# Mutating an antibody Fv against an MmcQ/YjbR family protein

The surface covered by the binder consisted of helical segments and adjoining loops, with exposed hydrophobic side chains set among acidic ones. It belonged to an MmcQ/YjbR family DNA-binding protein from a Chloroflexota bacterium, and the binder was an antibody Fv. All structures and effects on binding described here came from computational prediction, not from experiment.

Target sequence: MTVEDAARLALALPEVNEGTRFGHRTWFVAGQGFAWERPLSKADVRRLGGEPPPEGPLLAVRVANLEEKEVLMMDPPHGFFDIEHFRGYPAVLVRLQLVDEDLLKMALVEAWHACAPPSLAAVAPPRPLRREG

Starting Fv: VH: DVQLQESGPSLVKPSQTLSLTCSVTGDSVKNSVWSWIRKFPGNRLEYMGYVYYDGRTNYNPSLKSRISITRDTSKNQYYLDLNSVTTEDTATYYCANRLPRYWGQGTLVTVSA VL: DIVLTQSPATLSVTPGNSVSLSCRASQSVSFALHWYQQKSHESPRLLIKYISIRDSGIPSRFSGSGSGTDFTLSINSVETEDFGMYFCQQYRGFVFTFGGGTKLEIK

The two are predicted to dock like this:
């Protein structure tokens, strides 16, 4: 997947617009950023403890809450990971080069629901997306 | 590759504490999520709880007053304690890793007078 | 609590035929819905994670689908080694729940 693929999937959701936040492309619903480009800082790389930093573009996505983040991180899907900077914050990183398209769609729908106001979420399509078989 | 092996008594009397050990090889107990799951007669599975890599625990609310999951990183083991057992606690107990992905062989524990 | 209802409880099939196993949730669940197989005298084995992703080494005849409250495990051209118990599992709100299981048996 590429950043343009992620943009297309995010912009297909209701009431989403693209902007920037801190110099990075960010997708918003009702003024809340639910997904954004998030390259690792030098501090983030240092905290990897000698592990090689991930290659390619990284997308941050919101998750509903810390409970669901904890479950997701028990055995994350290929391409999903956490960093120390996100400790106590309901978001994870996605390596776009590695992630399955259907799974990225589902993650973006969940991120959208995590940030959309209740009135908008009530009229939106249900979660998650069905895989074409 | 991660391997898990349950050990402990096969027979426990009502009102006692059921205590099981899971011995882990192929990974460190401090590096992952470790859980206990049981299978009742009649093939119903119940997720009992887990210990997270930072030491936090989470328990099934139906068991919260009776369950304790602990670990010993020096022995690379983790444990189940289930207090005040009744015959309804008779089940095959599994230790497991992650969502879960890797399971032990299971150990049958019978609670009987 | 979210209840997962699996149907049918028992499914008899001739090898070579295809089947679908249903898992219905009492409330909408996240994409953390997984499917396990347990054969007699064996530990459960993860088949499908996150609704539709086969775990490593799982044959392509197994597939998962669904959304919201309704989920399906499909087995295309059942083989004799596929007979056993099948369970769905979900997690939302620190409550892991298994379905009651479907027994797949030879007709």
């Amino acid at each position: 997947m590429t950043v343009e693929d992620a943009a297309r999937l995010a912009l297909a959701l209701p009431e989403v617009n693209e902007g920037t936040r801190f110099g990075h492309r960010t997708w918003f619903v009702a003024g809340q950023g639910f997904a954004w480009e998030r390259p690792l800082s030098k501090a983030d790389v240092r905290r990897l403890g000698g592990e090689p930093p991930p290659e390619g573009p990284l997308l941050a996505v919101r998750v509903a809450n810390l409970e669901e983040k904890e479950v997701l991180m028990m055995d994350p899907p290929h391409g999903f990971f956490d960093i120390e900077h996100f400790r106590g914050y309901p978001a994870v990183l996605v390596r776009l080069q590695l992630v399955d398209e259907d799974l990225l769609k589902m993650a973006l729908v969940e991120a959208w629901h995590a940030c959309a106001p209740p009135s908008l979420a009530a009229v939106a399509p249900p979660r998650p997306l069905r895989r074409e078989g | 590759d991660v391997q898990l092996q349950e050990s402990g008594p096969s027979l426990v009397k009502p009102s006692q504490t059921l205590s099981l050990t899971c011995s882990v090889t192929g990974d460190s107990v401090k590096n992952s999520v470790w859980s206990w799951i049981r299978k009742f007669p009649g093939n119903r599975l119940e997720y009992m709880g887990y210990v997270y890599y930072d030491g936090r625990t989470n328990y099934n609310p139906s068991l919260k007053s009776r369950i304790s999951i602990t670990r010993d990183t020096s022995k690379n083991q983790y444990y189940l304690d289930l207090n005040s057992v009744t015959t309804e606690d008779t089940a095959t107990y599994y230790c497991a890793n992650r969502l879960p992905r890797y399971w032990g062989q299971g150990t049958l524990v019978t609670v009987s007078a | 609590d979210i209840v997962l209802t699996q149907s049918p409880a028992t499914l008899s099939v001739t090898p070579g035929n295809s089947v679908s196993l249903s898992c219905r949730a009492s409330q909408s669940v996240s994409f953390a819905l997984h499917w396990y197989q347990q054969k007699s005298h064996e530990s459960p084995r993860l088949l499908i994670k996150y609704i539709s992703i086969r775990d490593s080494g799982i044959p392509s005849r197994f597939s998962g689908s669904g959304s919201g409250t309704d989920f399906t495990l499909s087995i295309n051209s059942v083989e004799t080694e596929d007979f056993g118990m099948y369970f769905c599992q979900q997690y939302r709100g620190f409550v892991f729940t298994f379905g009651g299981g479907t027994k797949l048996e030879i007709k």

Residues are numbered sequentially along each chain, not by an antibody convention. In the starting model, the heavy-chain loops met target Glu70, Met74 and Asp75, while the light-chain loops covered target Val71, Leu72, Leu103 and Met106 and reached Glu68 and Glu110. Each round mutated the current lead, meaning the best design up to that point, and was compared with it.

1. The light-chain S52K variant's predicted grip on the target was tighter than that of the starting design. In CDR-L2, Ser52 had rested against target Arg131 and made a backbone hydrogen bond to it. The lysine instead formed salt bridges with target Asp100 and Asp102, and a long cationic side chain between neighboring carboxylates plausibly explained the gain. At target Asp75, a salt bridge from light-chain Lys49 appeared as one from heavy-chain Arg98 was lost. This variant became the current lead.

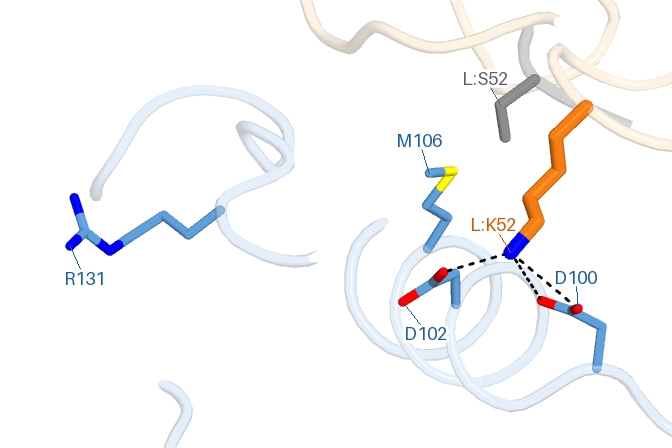
Light-chain S52K near target Asp100, Asp102, Met106 and Arg131, with the old side chain in gray, the new one in orange and target residues in blue. Each close-up shows one of several predicted models, with close polar atoms joined by dashes; a bond that most other predictions lack is treated as absent in the text.

2. For heavy-chain Y50F/Y52T with light-chain V29S, predicted binding deteriorated. In CDR-H2, Tyr50 had hydrogen-bonded to target Glu70 and lain against Glu70 and Met74. Phenylalanine, which lacks the hydroxyl, kept no lasting contact, and the small Thr52 only grazed the glutamate that Tyr52 had covered. Light-chain Ser29 lost the valine's marginal contacts with target Glu110 and Arg127. A weaker hold on Glu70 was a likely cause, although the three mutations were not separated.

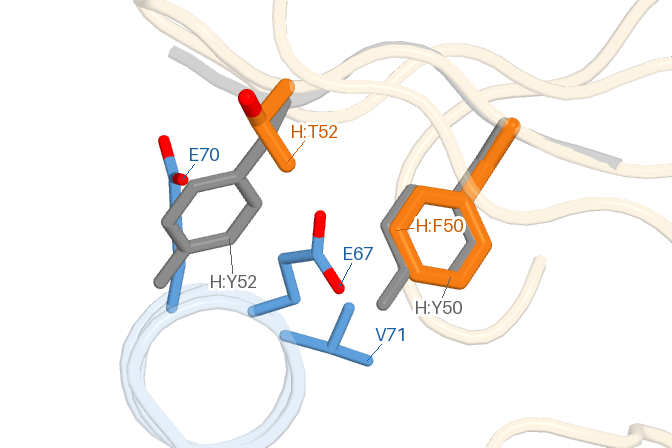
Heavy-chain Y50F/Y52T near target Glu67, Glu70 and Val71, with the old binder overlaid on the new pose.

3. For the binder carrying heavy-chain R101S and light-chain F31D, the modelled association was strongly disfavored relative to the current lead. No reliable pose emerged, so only the old contacts could be read. Arg101 in CDR-H3 had formed a salt bridge with target Asp75, and Phe31 in CDR-L1 had lain across target Leu72, Met106, Ala107 and Glu110. Serine could not supply the charge, and aspartate would have brought a carboxylate to a largely nonpolar patch beside a glutamate. Either might have been damaging.

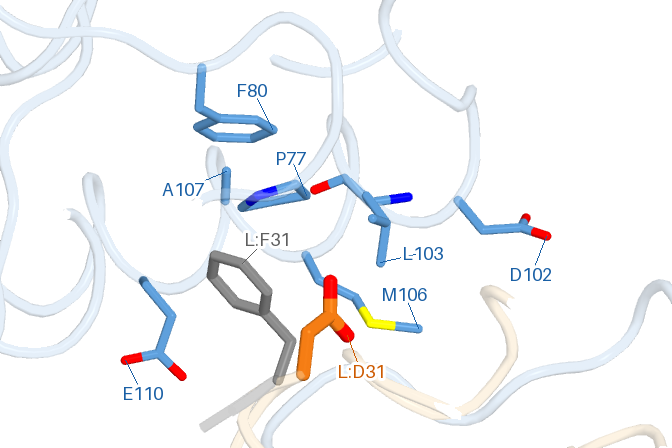
Light-chain F31D, overlaid on the earlier design's pose, among target residues including Leu103, Met106, Ala107 and Glu110.

4. Combining heavy-chain T57I with light-chain K52S made the predicted hold much looser. Heavy-chain position 57 had no persistent target contact with either side chain. The return to serine removed the salt bridges to target Asp100 and Asp102, and light-chain Tyr50 lost contact with target Pro76 and Leu103. Together with round 1, this pointed to the missing lysine, though an indirect effect of Ile57 could not be excluded.

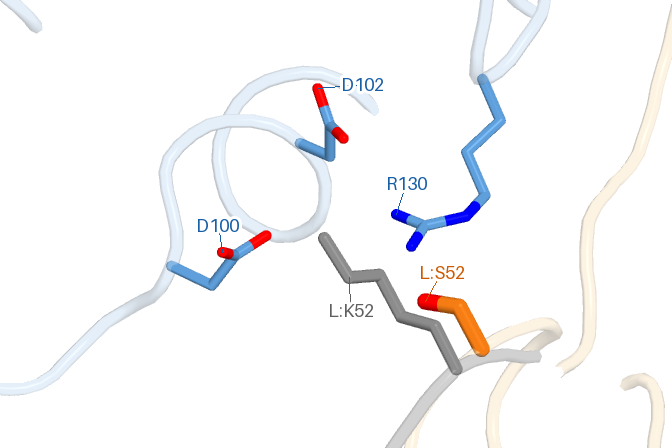
Light-chain K52S near target Asp100, Asp102 and Arg130.

5. The interface of light-chain A32L/F94L was predicted to be better than that of the current lead. Leu32 in CDR-L1 just reached target Leu72, which alanine had not, while Leu94 in CDR-L3 gave up the phenylalanine's contact with target Glu67. These local changes explained little, but the pose also shifted. Heavy-chain Leu99 moved from target Asp75 onto Val71 and Met74, and heavy-chain Tyr52 gained contact with Met74. This better matching of nonpolar surfaces may have outweighed the losses, which included a hydrogen bond from light-chain Tyr50 to the target Leu72 backbone. Both mutations entered the current lead.

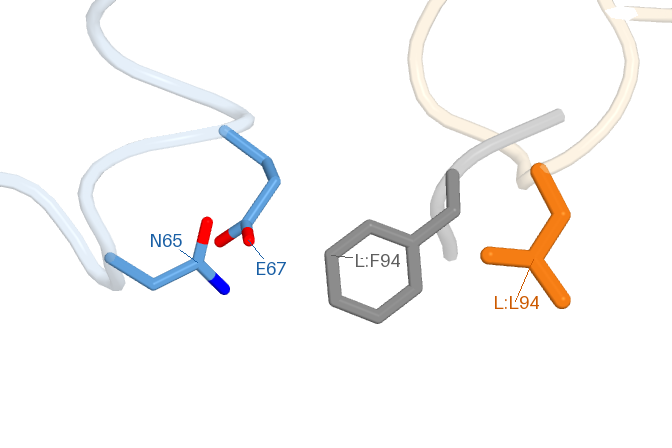
Light-chain F94L near target Asn65 and Glu67.

6. The light-chain I51G variant gripped the target more loosely in the prediction. Ile51 in CDR-L2 had rested on target Met106, and glycine left no side chain to do so. Light-chain Lys52 gained contact with target Leu103, but heavy-chain Leu99 lost Val71 and light-chain Tyr50 lost Leu72. The isoleucine therefore seemed both to cover the methionine and to help seat the surrounding interface.

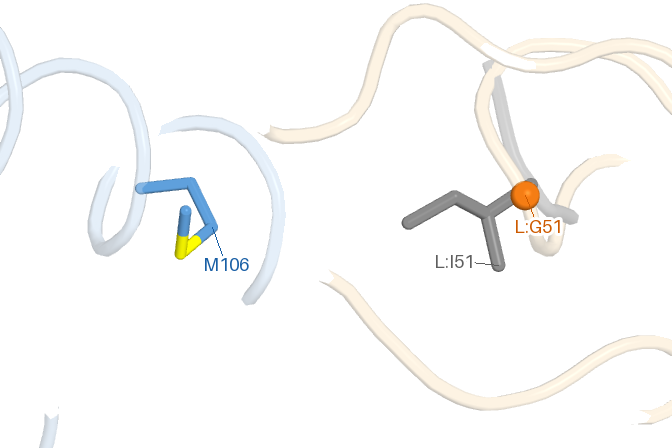
Light-chain I51G beside target Met106.

7. With heavy-chain L99P and light-chain K52S, predicted binding deteriorated sharply. The variant could not be placed on the target with confidence. The mutations removed the leucine that had covered target Val71 and Met74 and the lysine that had paired with target Asp100 and Asp102. Proline may also have distorted CDR-H3 by restricting its backbone, but the share of each mutation remained unknown.

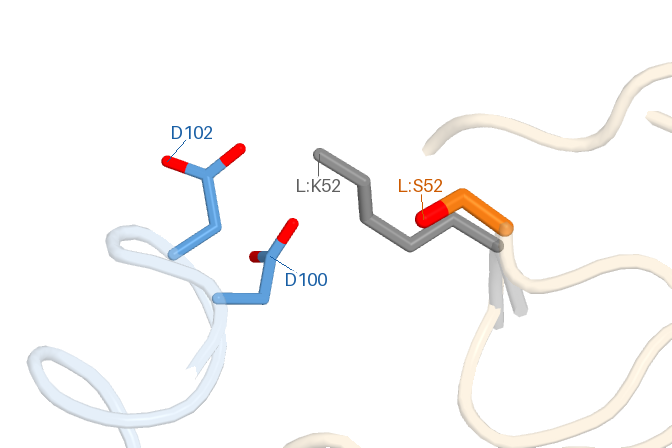
Light-chain K52S near target Asp100 and Asp102, with the variant overlaid on the earlier design's pose.

8. For light-chain Y50M, the computed association was less favorable than for the current lead. This CDR-L2 tyrosine had spanned target Leu72, Asp75, Pro76, Pro77 and Leu103 and hydrogen-bonded to the Asp75 backbone. Methionine retained only Pro77 and Leu103. Heavy-chain Leu99 also lost target Val71, although light-chain Leu94 and Phe96 gained contacts. Hydrophobicity alone was apparently insufficient where a broad ring and a hydroxyl had fitted against the target loop.

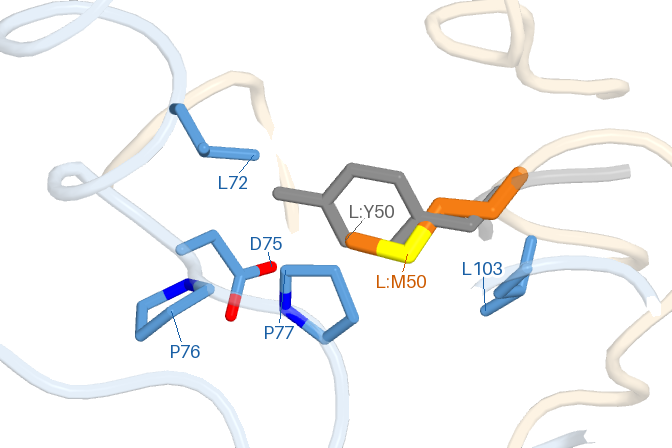
Light-chain Y50M among target Leu72, Asp75, Pro76, Pro77 and Leu103.

9. Heavy-chain V33Y loosened the predicted hold. Valine and tyrosine both contacted target Met74 from CDR-H1, so the larger residue found no new partner. Meanwhile, the hydrogen bonds from heavy-chain Tyr50 to target Glu70 and from heavy-chain Arg98 to the target Met74 backbone disappeared. The ring probably crowded its neighbors, and a new contact between light-chain Leu94 and target Glu67 did not compensate.

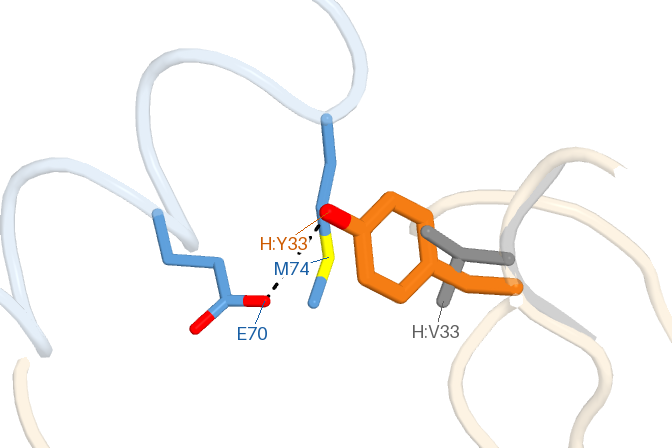
Heavy-chain V33Y near target Glu70 and Met74.

10. Heavy-chain W34S with light-chain S30G/K52S gave a poorer predicted interface than the current lead. Ser52 lost the salt bridges to target Asp100 and Asp102 and only brushed Met106, while Gly30 kept little of the serine's contact with target Glu110. Heavy-chain position 34 made no sustained target contact before or after, but removing a tryptophan could have unsettled the domain. Heavy-chain Tyr50 also lost its hydrogen bond to target Glu70. The absent lysine was thus one of several possible causes.

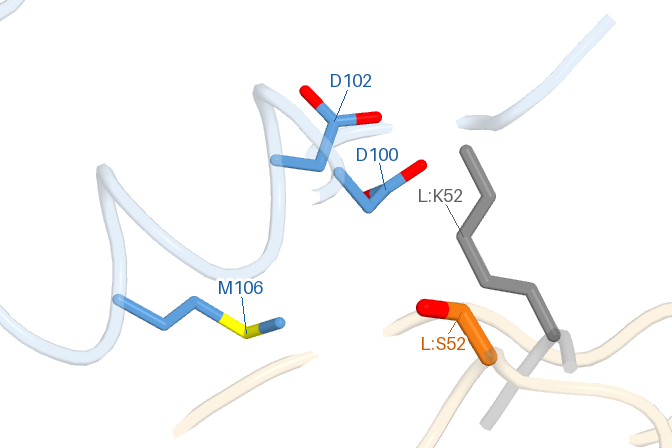
Light-chain K52S near target Asp100, Asp102 and Met106.

11. The light-chain L32F variant's predicted grip was about as tight as before. Phenylalanine made fuller contact with target Leu72 than leucine had, and light-chain Tyr50 regained its hydrogen bond to that residue's backbone. However, the adjacent light-chain Phe31 lost its own contact with Leu72. One ring appeared to have traded places with another, and the current lead kept Leu32.

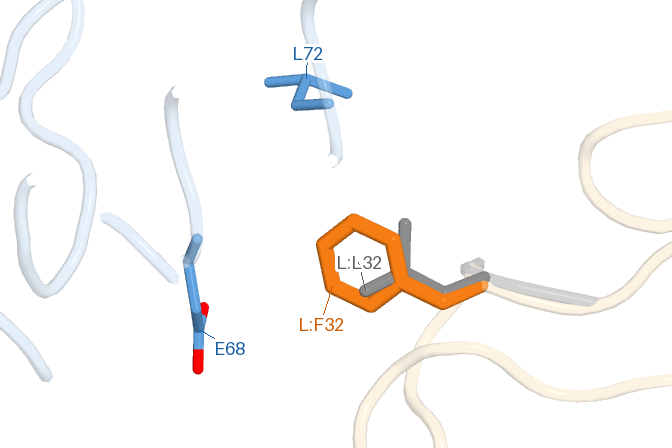
Light-chain L32F near target Glu68 and Leu72.

12. For light-chain S30G/I53L/R92S, predicted binding weakened. Arg92 in CDR-L3 had formed a salt bridge with target Glu110, whereas serine merely grazed Glu68. Gly30 also drew back from Glu110. Leu53 kept the isoleucine's contact with target Leu103 and exchanged Asp100 for Pro77, and light-chain Tyr50 gained a hydrogen bond to the target Leu72 backbone. Removing a positive charge from this acidic area was the most plausible cost, though it was not tested alone.

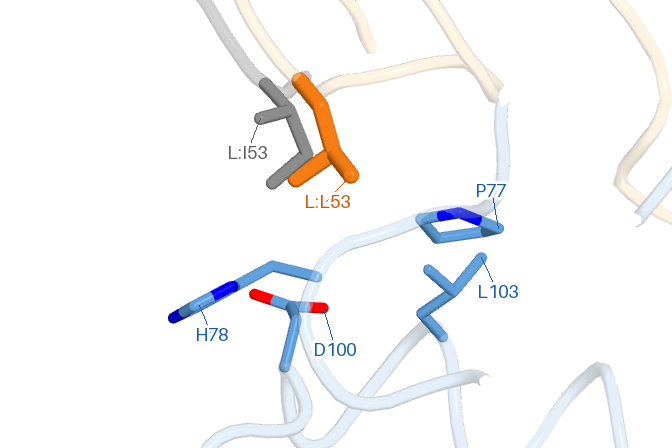
Light-chain I53L among target Pro77, His78, Asp100 and Leu103.

13. For the binder carrying heavy-chain Y52R and light-chain L32A/K52S, the modelled association was disfavored. The pose shifted, and heavy-chain Arg52 formed a salt bridge with target Glu70 in place of the tyrosine's contacts with Glu70 and Met74. Heavy-chain Arg56 lost its own bridge to that glutamate, so the new pairing seemed only to replace an existing one. Heavy-chain Arg98 lost its hydrogen bond to the target Met74 backbone. On the light chain, Ala32 no longer reached target Leu72, and Ser52 lay against target Arg130 instead of the aspartates. No single mutation could be blamed.

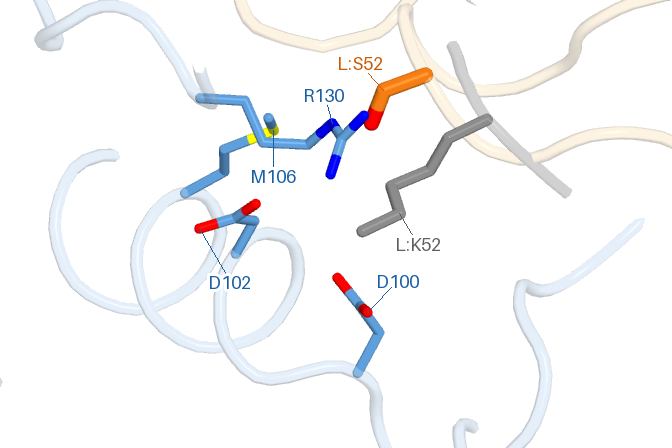
Light-chain K52S near target Asp100, Asp102, Met106 and Arg130.

14. Heavy-chain L99N together with light-chain I51V left the predicted hold far looser. The polar Asn99 only skimmed target Val71, Met74 and Asp75, where leucine had covered the first two. Val51, one carbon smaller than isoleucine, fell short of target Met106. The hydrogen bonds from heavy-chain Tyr50 to target Glu70 and heavy-chain Arg98 to the target Met74 backbone were lost as well. Thinning two hydrophobic contacts at once probably accounted for the size of the decline.

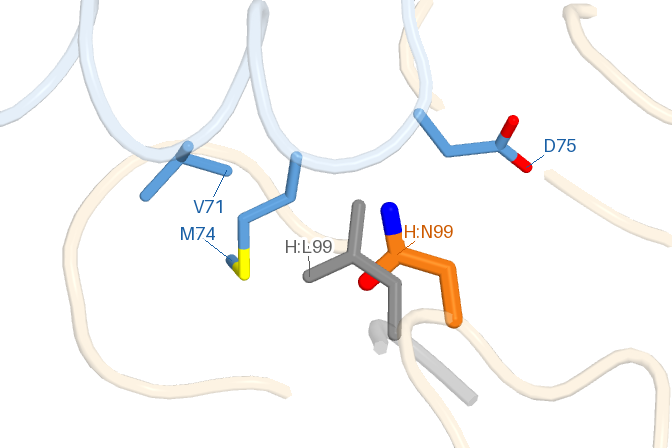
Heavy-chain L99N near target Val71, Met74 and Asp75.

15. The interface of heavy-chain K30T with light-chain S30G/Y91F was predicted to surpass that of the current lead. Heavy-chain position 30 stayed out of regular contact with the target, and light-chain Gly30 had less contact with target Glu110 than serine had. Phe91 in CDR-L3 rested on target Val71 as tyrosine had, suggesting that the hydroxyl was dispensable, and light-chain Leu32 gained contact with target Glu68. These contacts did not clearly explain the improvement, and S30G had also appeared in the poorer variants of rounds 10 and 12. All three mutations were carried forward.

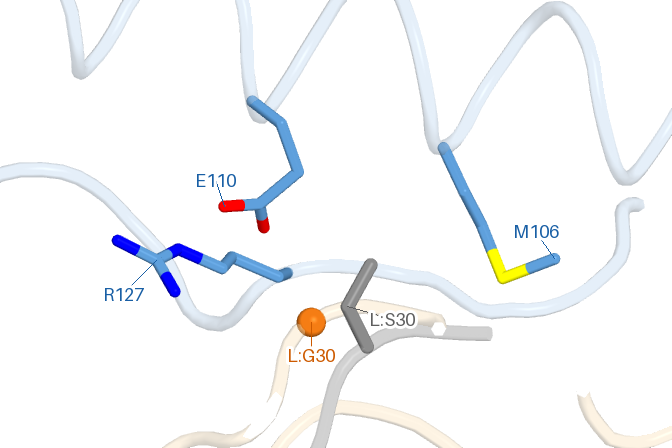
Light-chain S30G near target Met106, Glu110 and Arg127.

The round 15 variant was the best design overall, combining heavy-chain K30T with light-chain S30G/A32L/S52K/Y91F/F94L. Its interface was modelled with confidence, and its predicted binding was far better than that of the starting Fv.

Final Fv: VH: DVQLQESGPSLVKPSQTLSLTCSVTGDSVTNSVWSWIRKFPGNRLEYMGYVYYDGRTNYNPSLKSRISITRDTSKNQYYLDLNSVTTEDTATYYCANRLPRYWGQGTLVTVSA VL: DIVLTQSPATLSVTPGNSVSLSCRASQSVGFLLHWYQQKSHESPRLLIKYIKIRDSGIPSRFSGSGSGTDFTLSINSVETEDFGMYFCQQFRGLVFTFGGGTKLEIK

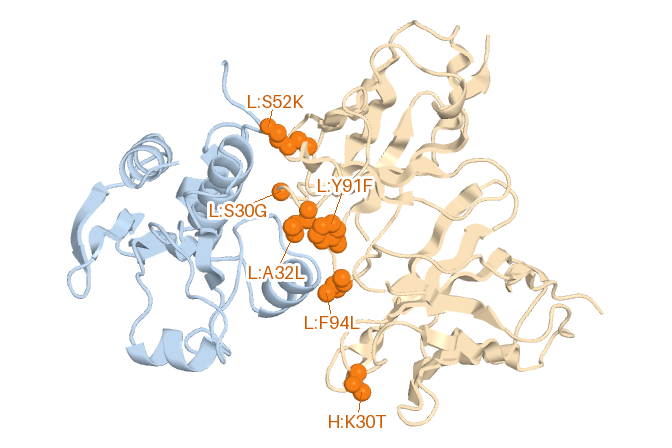
The whole final complex, with the target in pale blue, the binder in pale orange and the side chains that differ from the start as orange spheres.

Against this target, the predictions favored hydrophobic cover for the nonpolar patches and positive charges for the surrounding carboxylates. Single mutations gave the clearest evidence, supporting light-chain Lys52 between target Asp100 and Asp102, light-chain Tyr50 along the Leu72 to Pro77 stretch, light-chain Ile51 on Met106, and the compact heavy-chain Val33 beside Met74. Light-chain position 32 accepted leucine or phenylalanine about equally.

Combined mutations suggested, less firmly, keeping heavy-chain Leu99 on target Val71 and Met74, light-chain Phe31 on the patch around Leu72 and Met106, and heavy-chain Tyr50 and Tyr52 at Glu70 and Met74. The best model also paired heavy-chain Arg56 with target Glu70, heavy-chain Arg98 and Arg101 and light-chain Lys49 with Asp75, and light-chain Arg92 with Glu68 and Glu110. The predictions disfavored variants that removed these basic side chains where tested, shortened the hydrophobic anchors or made them polar, placed proline at heavy-chain position 99, or added an aromatic ring at heavy-chain position 33.